The target is a protein from Photorhabdus luminescens subsp. laumondii TTO1, listed under complete genome segment 7/17.

Target sequence: MIAVDTNIVLRYLLQDDANQSQKANALFEGKQKILITDVVLVETIWTLRGKRYLLPKEALIEVLHRLIEEPNVVFEDGHALWCALDDYINAKPIKCGGKTKQADFADALIVNKSQRYGIKNKKSVSPLYTFDKAALEIDGTEEP

Starting binder sequence: MDPQALVQLFRNDLPSMTPEEAREKVKELFEEFGSDDPREVERYANFFAFLVKSYKRYGRNIALRGLIKFFI

Computed backbone of the complex, before any changes:
């Protein structure tokens, strides 16, 4: 099993550098399992959404679907990842200061990883407290 | 619910289903043998509908790997 950082994932997804993307392709198309940690996953989605790439939510969802479908990719907790993606897709947009806002993928992952920690350790971890109005549309969140 | 029961559903029945049929079948299994938590039921149902889509788009091996990632 090997692990990859955010830049390797981005070169693979974007195919935007002839040399580095070819090297990333060789890793993903090889025989070894590839760990993508939660930190790398969140940074990847945040970078793709951010000012450099400006991907819309629908495209970010497709990136997550593609990574789940990648033959050699494994995650820290695939169950938590799927639940986070489901919450991200279904979180209702809100109006805030004349703008439409939606929960980020990271917000959904935080909630679901917290709940999975509780299940794995036989402890209740609820609610997740947040100040983010958009994140409150995710089940299991509360405002303090 | 035992993950092995869901794996057997995937192997035996999912290839012949639509995404909506898979969703309903998972809900039936959870009502009979699984959790009463509606959020958990819906998450599993949506996941198996996704697996049917992956199977139809990319074939059995991709969908099976998606299933394994969900339980590991």
């Amino acid at each position: 099993m090997i692990a990859v950082d955010t830049n390797i994932v981005l070169r693979y997804l974007l195919q935007d550098d002839a040399n580095q993307s070819q090297k990333a392709n060789a890793l993903f198309e090889g025989k070894q399992k590839i760990l993508i940690t939660d930190v790398v996953l969140v940074e990847t989605i945040w970078t793709l959404r951010g000012k450099r790439y400006l991907l819309p939510k629908e495209a970010l969802i497709e990136v997550l679907h593609r990574l789940i479908e990648e033959p050699n990719v494994v995650f820290e907790d695939g169950h938590a990842l799927w639940c986070a993606l489901d919450d991200y897709i279904n979180a209702k947009p809100i109006k805030c200061g004349g703008k439409t806002k939606q929960a980020d993928f990271a917000d959904a992952l935080i909630v679901n990883k917290s709940q999975r920690y509780g299940i794995k350790n036989k402890k209740s971890v609820s609610p997740l407290y947040t100040f983010d109005k958009a994140a409150l549309e995710i089940d299991g969140t509360e405002e303090p | 619910m035992d993950p092995q029961a869901l794996v057997q559903l995937f192997r035996n029945d999912l290839p012949s289903m639509t995404p909506e049929e898979a969703r309903e079948k998972v809900k039936e299994l959870f009502e009979e043998f699984g959790s009463d938590d509606p959020r958990e039921v819906e998450r599993y149902a949506n996941f198996f509908a996704f697996l049917v889509k992956s199977y139809k788009r990319y074939g059995r091996n991709i969908a099976l790997r998606g299933l394994i990632k969900f339980f590991i």

Every structure and outcome described here comes from prediction, and no binding has been measured.

Round 1 makes the substitution Tyr58→Leu in the binder, and the modelled interface improves greatly. Both side chains, in helix 3, pack against target Glu69, so the contacts do little to explain the gain. The smaller leucine may simply fit there more easily. Binder Arg57 also comes close to target Arg66, a pairing of like charges that is unlikely to help. This variant becomes the running best.

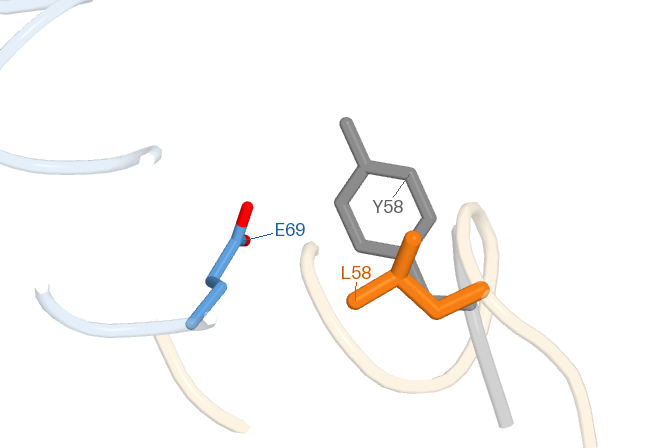
Tyr58→Leu beside target Glu69, with the old side chain in gray, the new one in orange and target residues in blue. Each close-up shows one of several predicted models, with close polar atoms joined by dashes; only those that persist from model to model count as bonds in the text.

Round 2 tries Arg39→His/Ser54→Tyr, which ranks far worse and cannot be placed reliably on the target. In the running best, binder Arg39 forms salt bridges with target Asp87 and Asp139, while binder Ser54 hydrogen-bonds to target Glu69. Histidine is shorter than arginine and mostly uncharged, and tyrosine needs much more room than serine. Either could be responsible, and both are discarded.

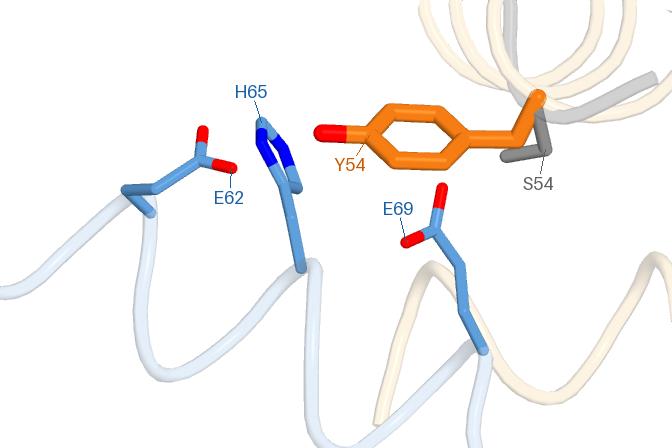
Ser54→Tyr near target Glu62, His65 and Glu69, with the variant laid onto the earlier design's pose.

In round 3, Phe71→Asn is predicted to be strongly deleterious. Binder Phe71, in helix 4, packs against target His79 and Trp82 in this comparison and hydrogen-bonds to His79 through its backbone. Asparagine makes no lasting contact. Binder Arg65 and Lys69 gain contacts around target residues 68 to 71, but Leu67 and Phe70 lose packing. The loss of nonpolar surface probably outweighs the gains, and Phe71 stays.

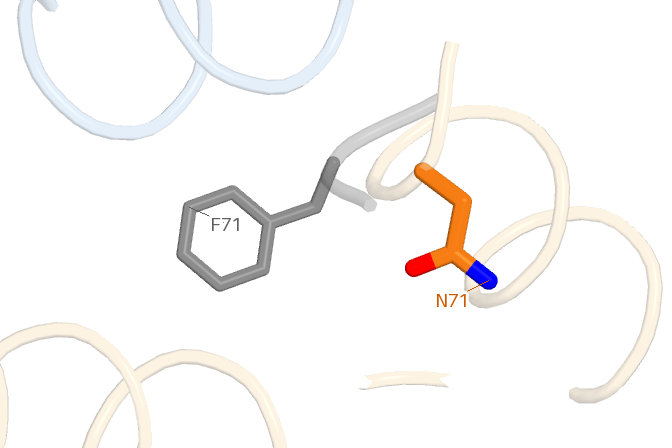
Phe71→Asn, with the old binder laid onto the new pose and no target residue near enough to draw.

Round 4 tests Phe47→Leu, and the modelled interface deteriorates sharply. Binder Phe47 lies against target Trp82, whereas the leucine variant has no dependable bound arrangement. Leucine is still hydrophobic, which suggests that the size or flat face of the ring matters next to the tryptophan. Phenylalanine is retained.

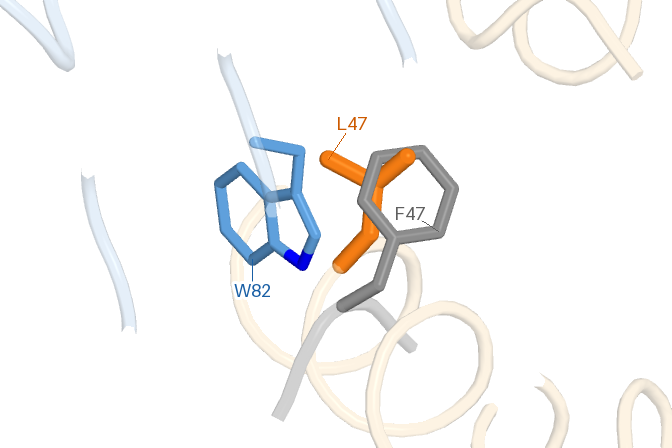
Phe47→Leu next to target Trp82.

With Phe50→Asn/Phe70→Val, round 5 underperforms in silico, and the binder sits differently on the target. Binder Phe50 covers target His65, Ile68, Glu69 and Trp82, of which asparagine reaches only His65. Binder Phe70, modelled here against target Ile68, Phe75, Gly78, Leu81 and Trp82 with a backbone hydrogen bond to His79, gives way to a valine with no stable contact. Both substitutions strip packing from a largely nonpolar patch, so the blame cannot be divided. Neither is kept.

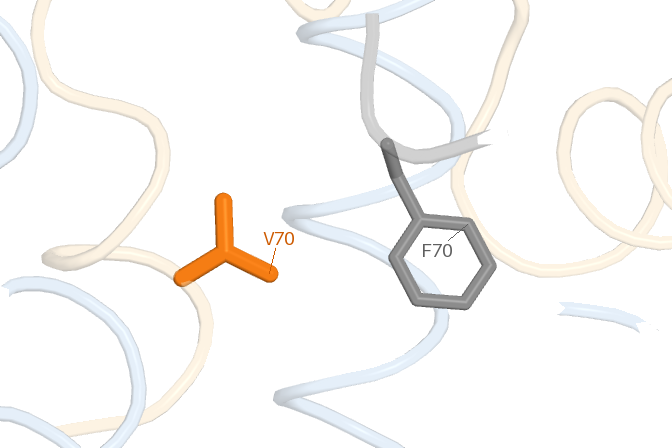
Phe70→Val, with the old binder laid onto the new pose and no target residue within drawing range.

Round 6 introduces Glu42→Arg/Arg43→His in helix 3, and the predicted effect is positive. Binder Glu42 has no regular partner, but arginine forms salt bridges with target Asp86 and Asp87 and packs against Asn90. Binder His43 gives up the salt bridges that Arg43 made to those aspartates, yet hydrogen-bonds to Asp87, still packs on Cys83 and Asp86, and preserves the backbone hydrogen bond to Trp82. Binder Arg39 trades its salt bridge with target Asp139 for hydrogen bonds to Asn112 and Gln115. The pair moves a positive charge along the helix and removes a negative one, which plausibly suits this acidic patch. Both substitutions enter the running best.

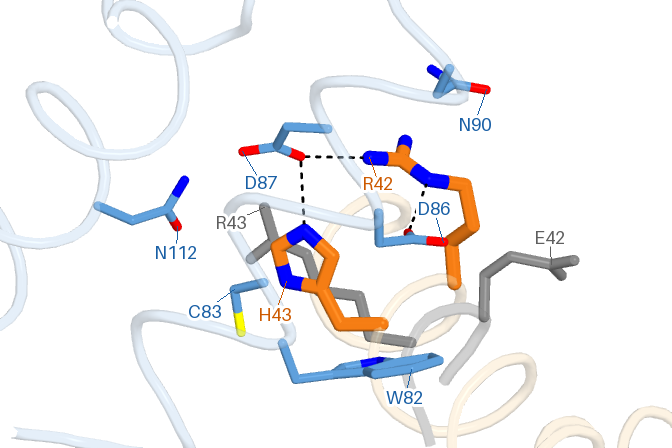
Glu42→Arg/Arg43→His among target Trp82, Cys83, Asp86, Asp87, Asn90 and Asn112.

Phe50→His, in round 7, ranks worse. Histidine still touches target His65, Glu69 and Trp82 but loses Ile68, and binder Ser54 stops packing against Glu69. Like the asparagine of round 5, this smaller, more polar side chain misses the isoleucine, suggesting that the site prefers a full hydrophobic ring. Phe50 remains.

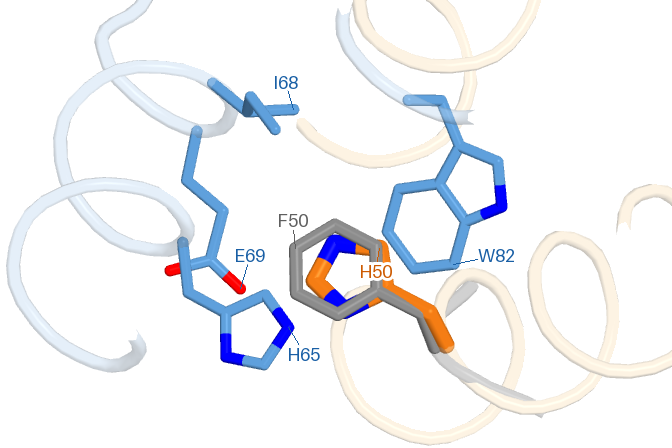
Phe50→His with target His65, Ile68, Glu69 and Trp82.

Round 8 applies the reversal Arg42→Glu and underperforms badly in silico, leaving the binder's placement uncertain. Glutamate cannot replace the arginine's salt bridges with target Asp86 and Asp87, and would be expected to repel both. Because binder His43 is still present, this variant shows that the histidine alone does not deliver the gain of round 6. Arg42 is essential to that gain and stays.

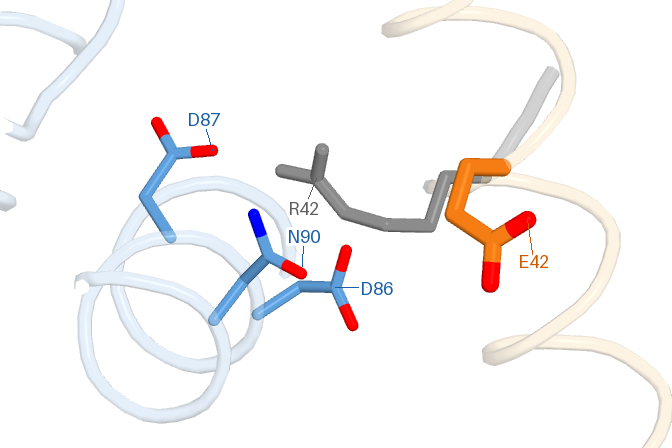
Arg42→Glu near target Asp86, Asp87 and Asn90, with the variant laid onto the earlier design's pose.

For Tyr44→Asn in round 9, the predicted effect is strongly negative. Binder Tyr44 packs against target His79, and with asparagine no convincing pose emerges. A short amide probably cannot supply the reach or surface of the aromatic ring, so the running best keeps its tyrosine.

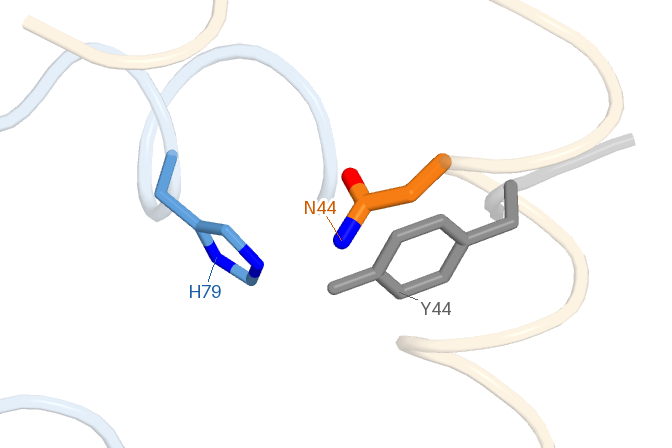
Tyr44→Asn beside target His79.

Round 10 changes the binder's C-terminal residue, Ile72→Gln, and the modelled interface improves. Isoleucine has no persistent contact, whereas glutamine hydrogen-bonds to the backbone of target Phe75 in a loop. Nearby contacts rearrange: binder Ile62 gains packing on target Glu69 and Pro71, binder Leu67 and Phe70 lose packing on target Ile68, and Phe70 also leaves Phe75. Binder Arg65 approaches the like-charged target Lys33. The new hydrogen bond is a plausible source of the gain, though these shifts may contribute. Gln72 joins the running best.

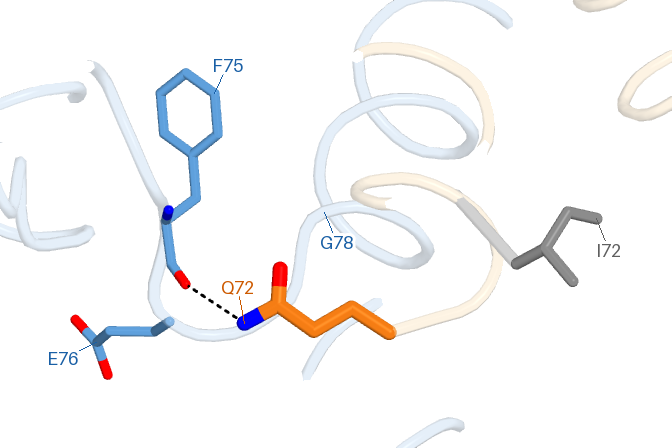
Ile72→Gln near target Phe75, Glu76 and Gly78, with the old binder laid onto the new pose.

In round 11, Ser54→Thr is predicted to be neutral. Both side chains hydrogen-bond to target Glu69 and pack against it. Threonine preserves the hydroxyl, and its extra methyl group appears to be tolerated without adding anything. The running best retains serine.

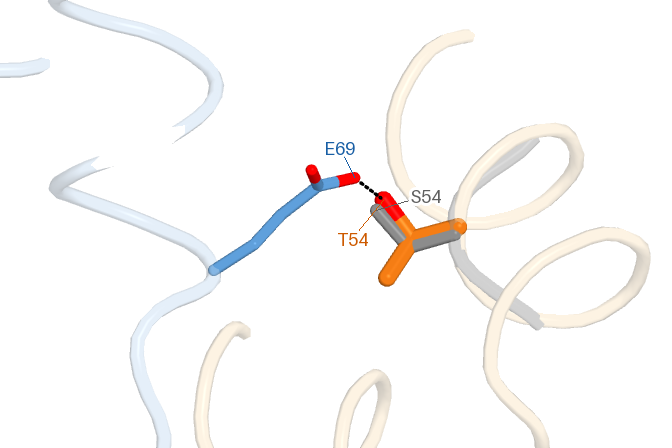
Ser54→Thr beside target Glu69.

Gly66→Ala, in round 12, ranks about level with the running best. Glycine at this helix 4 position has no consistent contact, and alanine only grazes target Ile68. Alanine generally favors helices, but neither that tendency nor the marginal contact makes an evident difference, and it is not adopted.

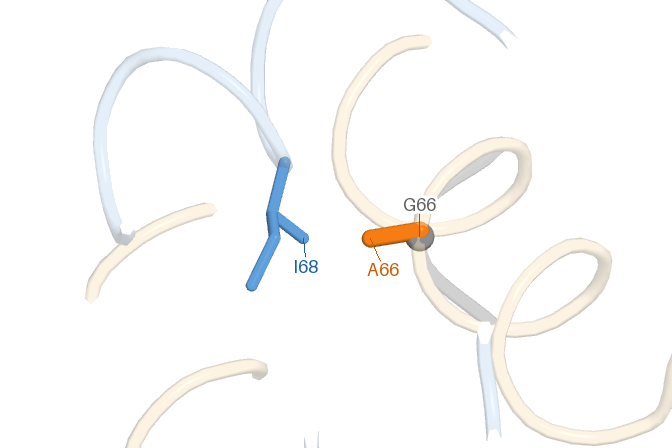
Gly66→Ala near target Ile68.

Round 13 substitutes Phe70→Leu and ranks far worse. Binder Phe70 packs on target His79 and Trp82. Leucine keeps a backbone hydrogen bond to His79 and packs on Ile68, Phe75, Gly78 and Trp82, while binder Phe71 moves against His79 and Trp82. Meanwhile binder Tyr44 loses target His79, and binder Ile62 loses target Glu69 and Pro71. The leucine is well surrounded, so the cost may lie in this wider rearrangement. Phe70 is kept.

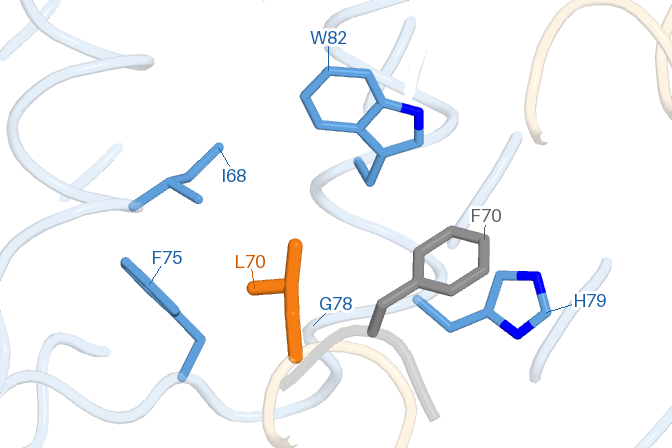
Phe70→Leu among target Ile68, Phe75, Gly78, His79 and Trp82.

Round 14 combines His43→Val/Tyr44→Ser, and the modelled interface deteriorates severely. Valine maintains the backbone hydrogen bond to target Trp82 and the packing on Cys83 and Asp86, but its side chain cannot hydrogen-bond to Asp87. Serine loses the tyrosine's contact with target His79. Binder Arg39, Asn46 and Phe70 also lose interactions with target Gln115, Asp86 and His79, respectively. The result agrees with round 9 on the value of Tyr44, although valine may share responsibility. Both substitutions are dropped.

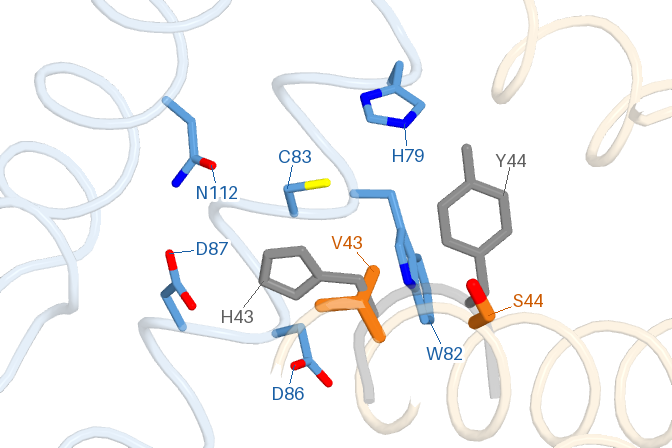
His43→Val/Tyr44→Ser with target His79, Trp82, Cys83, Asp86, Asp87 and Asn112.

In round 15, Phe70→Tyr underperforms by a wide margin in silico and yields no trustworthy complex. Tyrosine adds only a hydroxyl to the ring that packs on target His79 and Trp82. That group may be crowded or lack a partner, but there are no reliable contacts to confirm this. Together with the leucine result, it suggests a site that needs more than hydrophobicity or aromaticity alone. Phenylalanine stays.

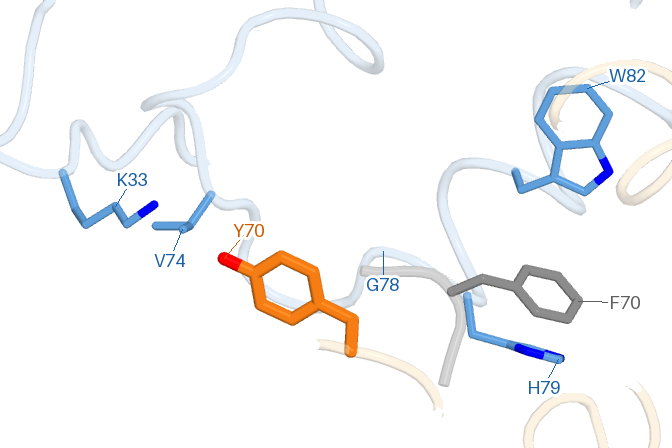
Phe70→Tyr near target Lys33, Val74, Gly78, His79 and Trp82, with the variant laid onto the earlier design's pose.

Round 16 pairs Phe33→Gln/Ser54→Thr, and the predicted effect is negligible. Binder position 33, in helix 2, stays clear of the target with either side chain, and threonine again reproduces serine's contacts with target Glu69. Since threonine alone was neutral in round 11, Gln33 appears to be neutral too. The running best is unchanged.

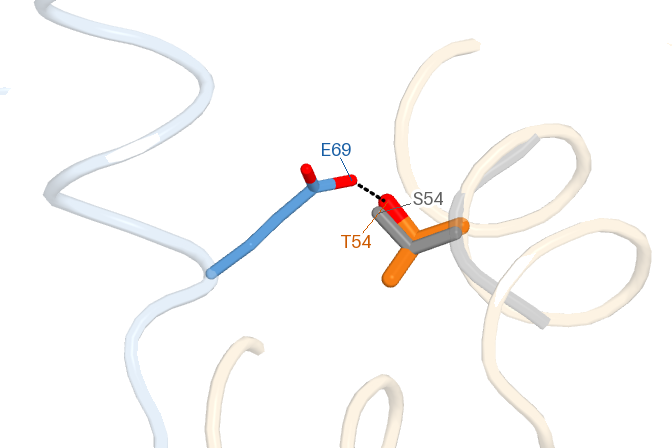
Ser54→Thr against target Glu69.

Arg39→Asn/His43→Val, in round 17, is predicted to be highly deleterious. Binder Arg39 forms a salt bridge with target Asp87, hydrogen-bonds to Asn112 and Gln115, and packs on Asp139. The shorter, uncharged asparagine offers only a hydrogen bond to Asp139. Valine again forfeits the histidine's bond to Asp87, and binder Arg42 and Asn46 lose packing on target Asn90 and Asp86. Both substitutions take a partner from Asp87, a likely cause of the decline, but neither is tested alone. They are not carried forward.

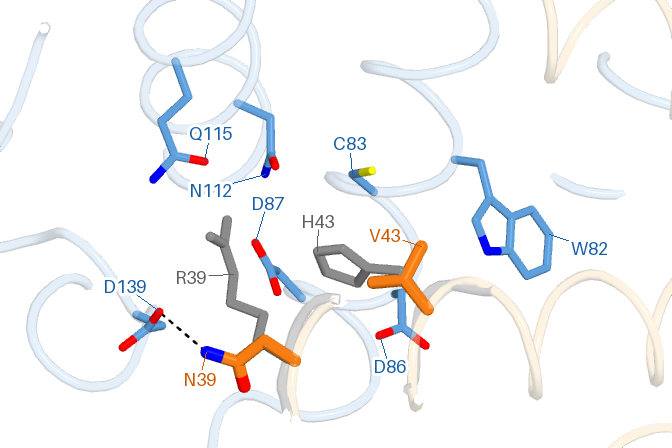
Arg39→Asn/His43→Val among target Trp82, Cys83, Asp86, Asp87, Asn112, Gln115 and Asp139.

Round 18 makes Ile68→Gln in the binder's helix 4, which ranks much the same as the running best. Neither side chain engages the target steadily, which probably explains why the change in polarity matters so little. Isoleucine is retained.

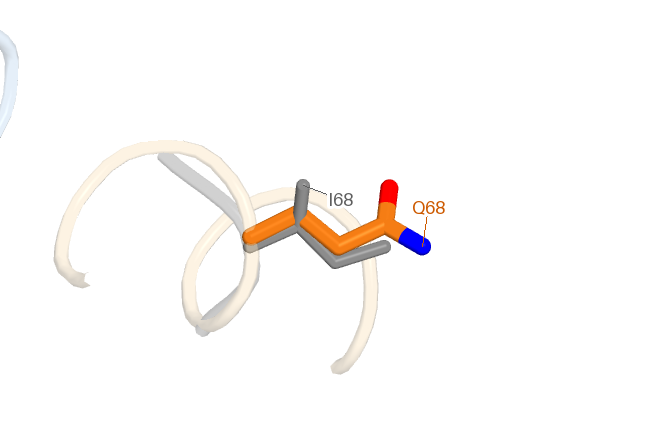
Ile68→Gln, with no target residue close enough to be drawn.

The best design overall is that of round 10, carrying Glu42→Arg/Arg43→His/Tyr58→Leu/Ile72→Gln. It ranks far better than the starting binder, and its interface is predicted with confidence.

Final binder sequence: MDPQALVQLFRNDLPSMTPEEAREKVKELFEEFGSDDPREVRHYANFFAFLVKSYKRLGRNIALRGLIKFFQ

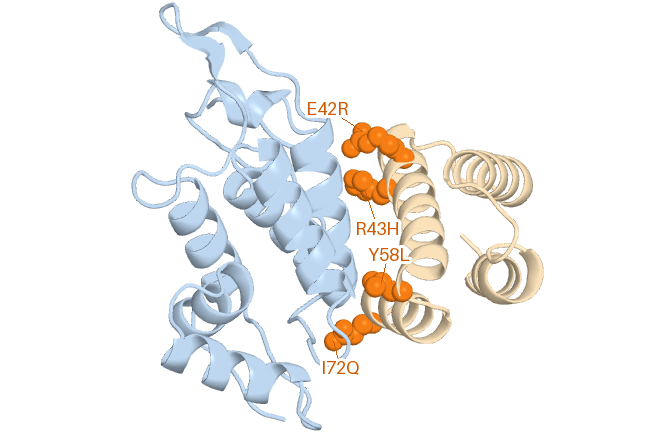
The whole final complex, with the target in pale blue, the binder in pale orange and the side chains that differ from the start as orange spheres.

The predictions favor a binder that lays aromatic rings from helices 3 and 4 across target Ile68, His79 and Trp82. Binder Tyr44, Phe47, Phe50 and Phe70 fill this role, and Phe71 is also worth preserving, although its contact varies between models. Beside this core, the acidic patch at target Asp86 and Asp87 favors long, positive side chains and hydrogen-bond donors. Binder Arg42 has the clearest support, accompanied by Arg39, His43 and Asn46, although Arg39 and His43 are only ever replaced alongside another substitution.

Around target Glu69, the models favor a small hydroxyl side chain at binder position 54 and leucine over tyrosine at 58, with Arg57 supplying a salt bridge. Along the target loop from Glu70 to Phe75, they favor polar side chains that reach the backbone, as binder Arg65, Lys69 and Gln72 do. The changes tried at binder positions 33, 66 and 68 make little predicted difference. The predictions argue against placing a negative charge opposite the aspartates, and against shrinking the core rings or making them more polar, even by a swap as conservative as phenylalanine to leucine or tyrosine.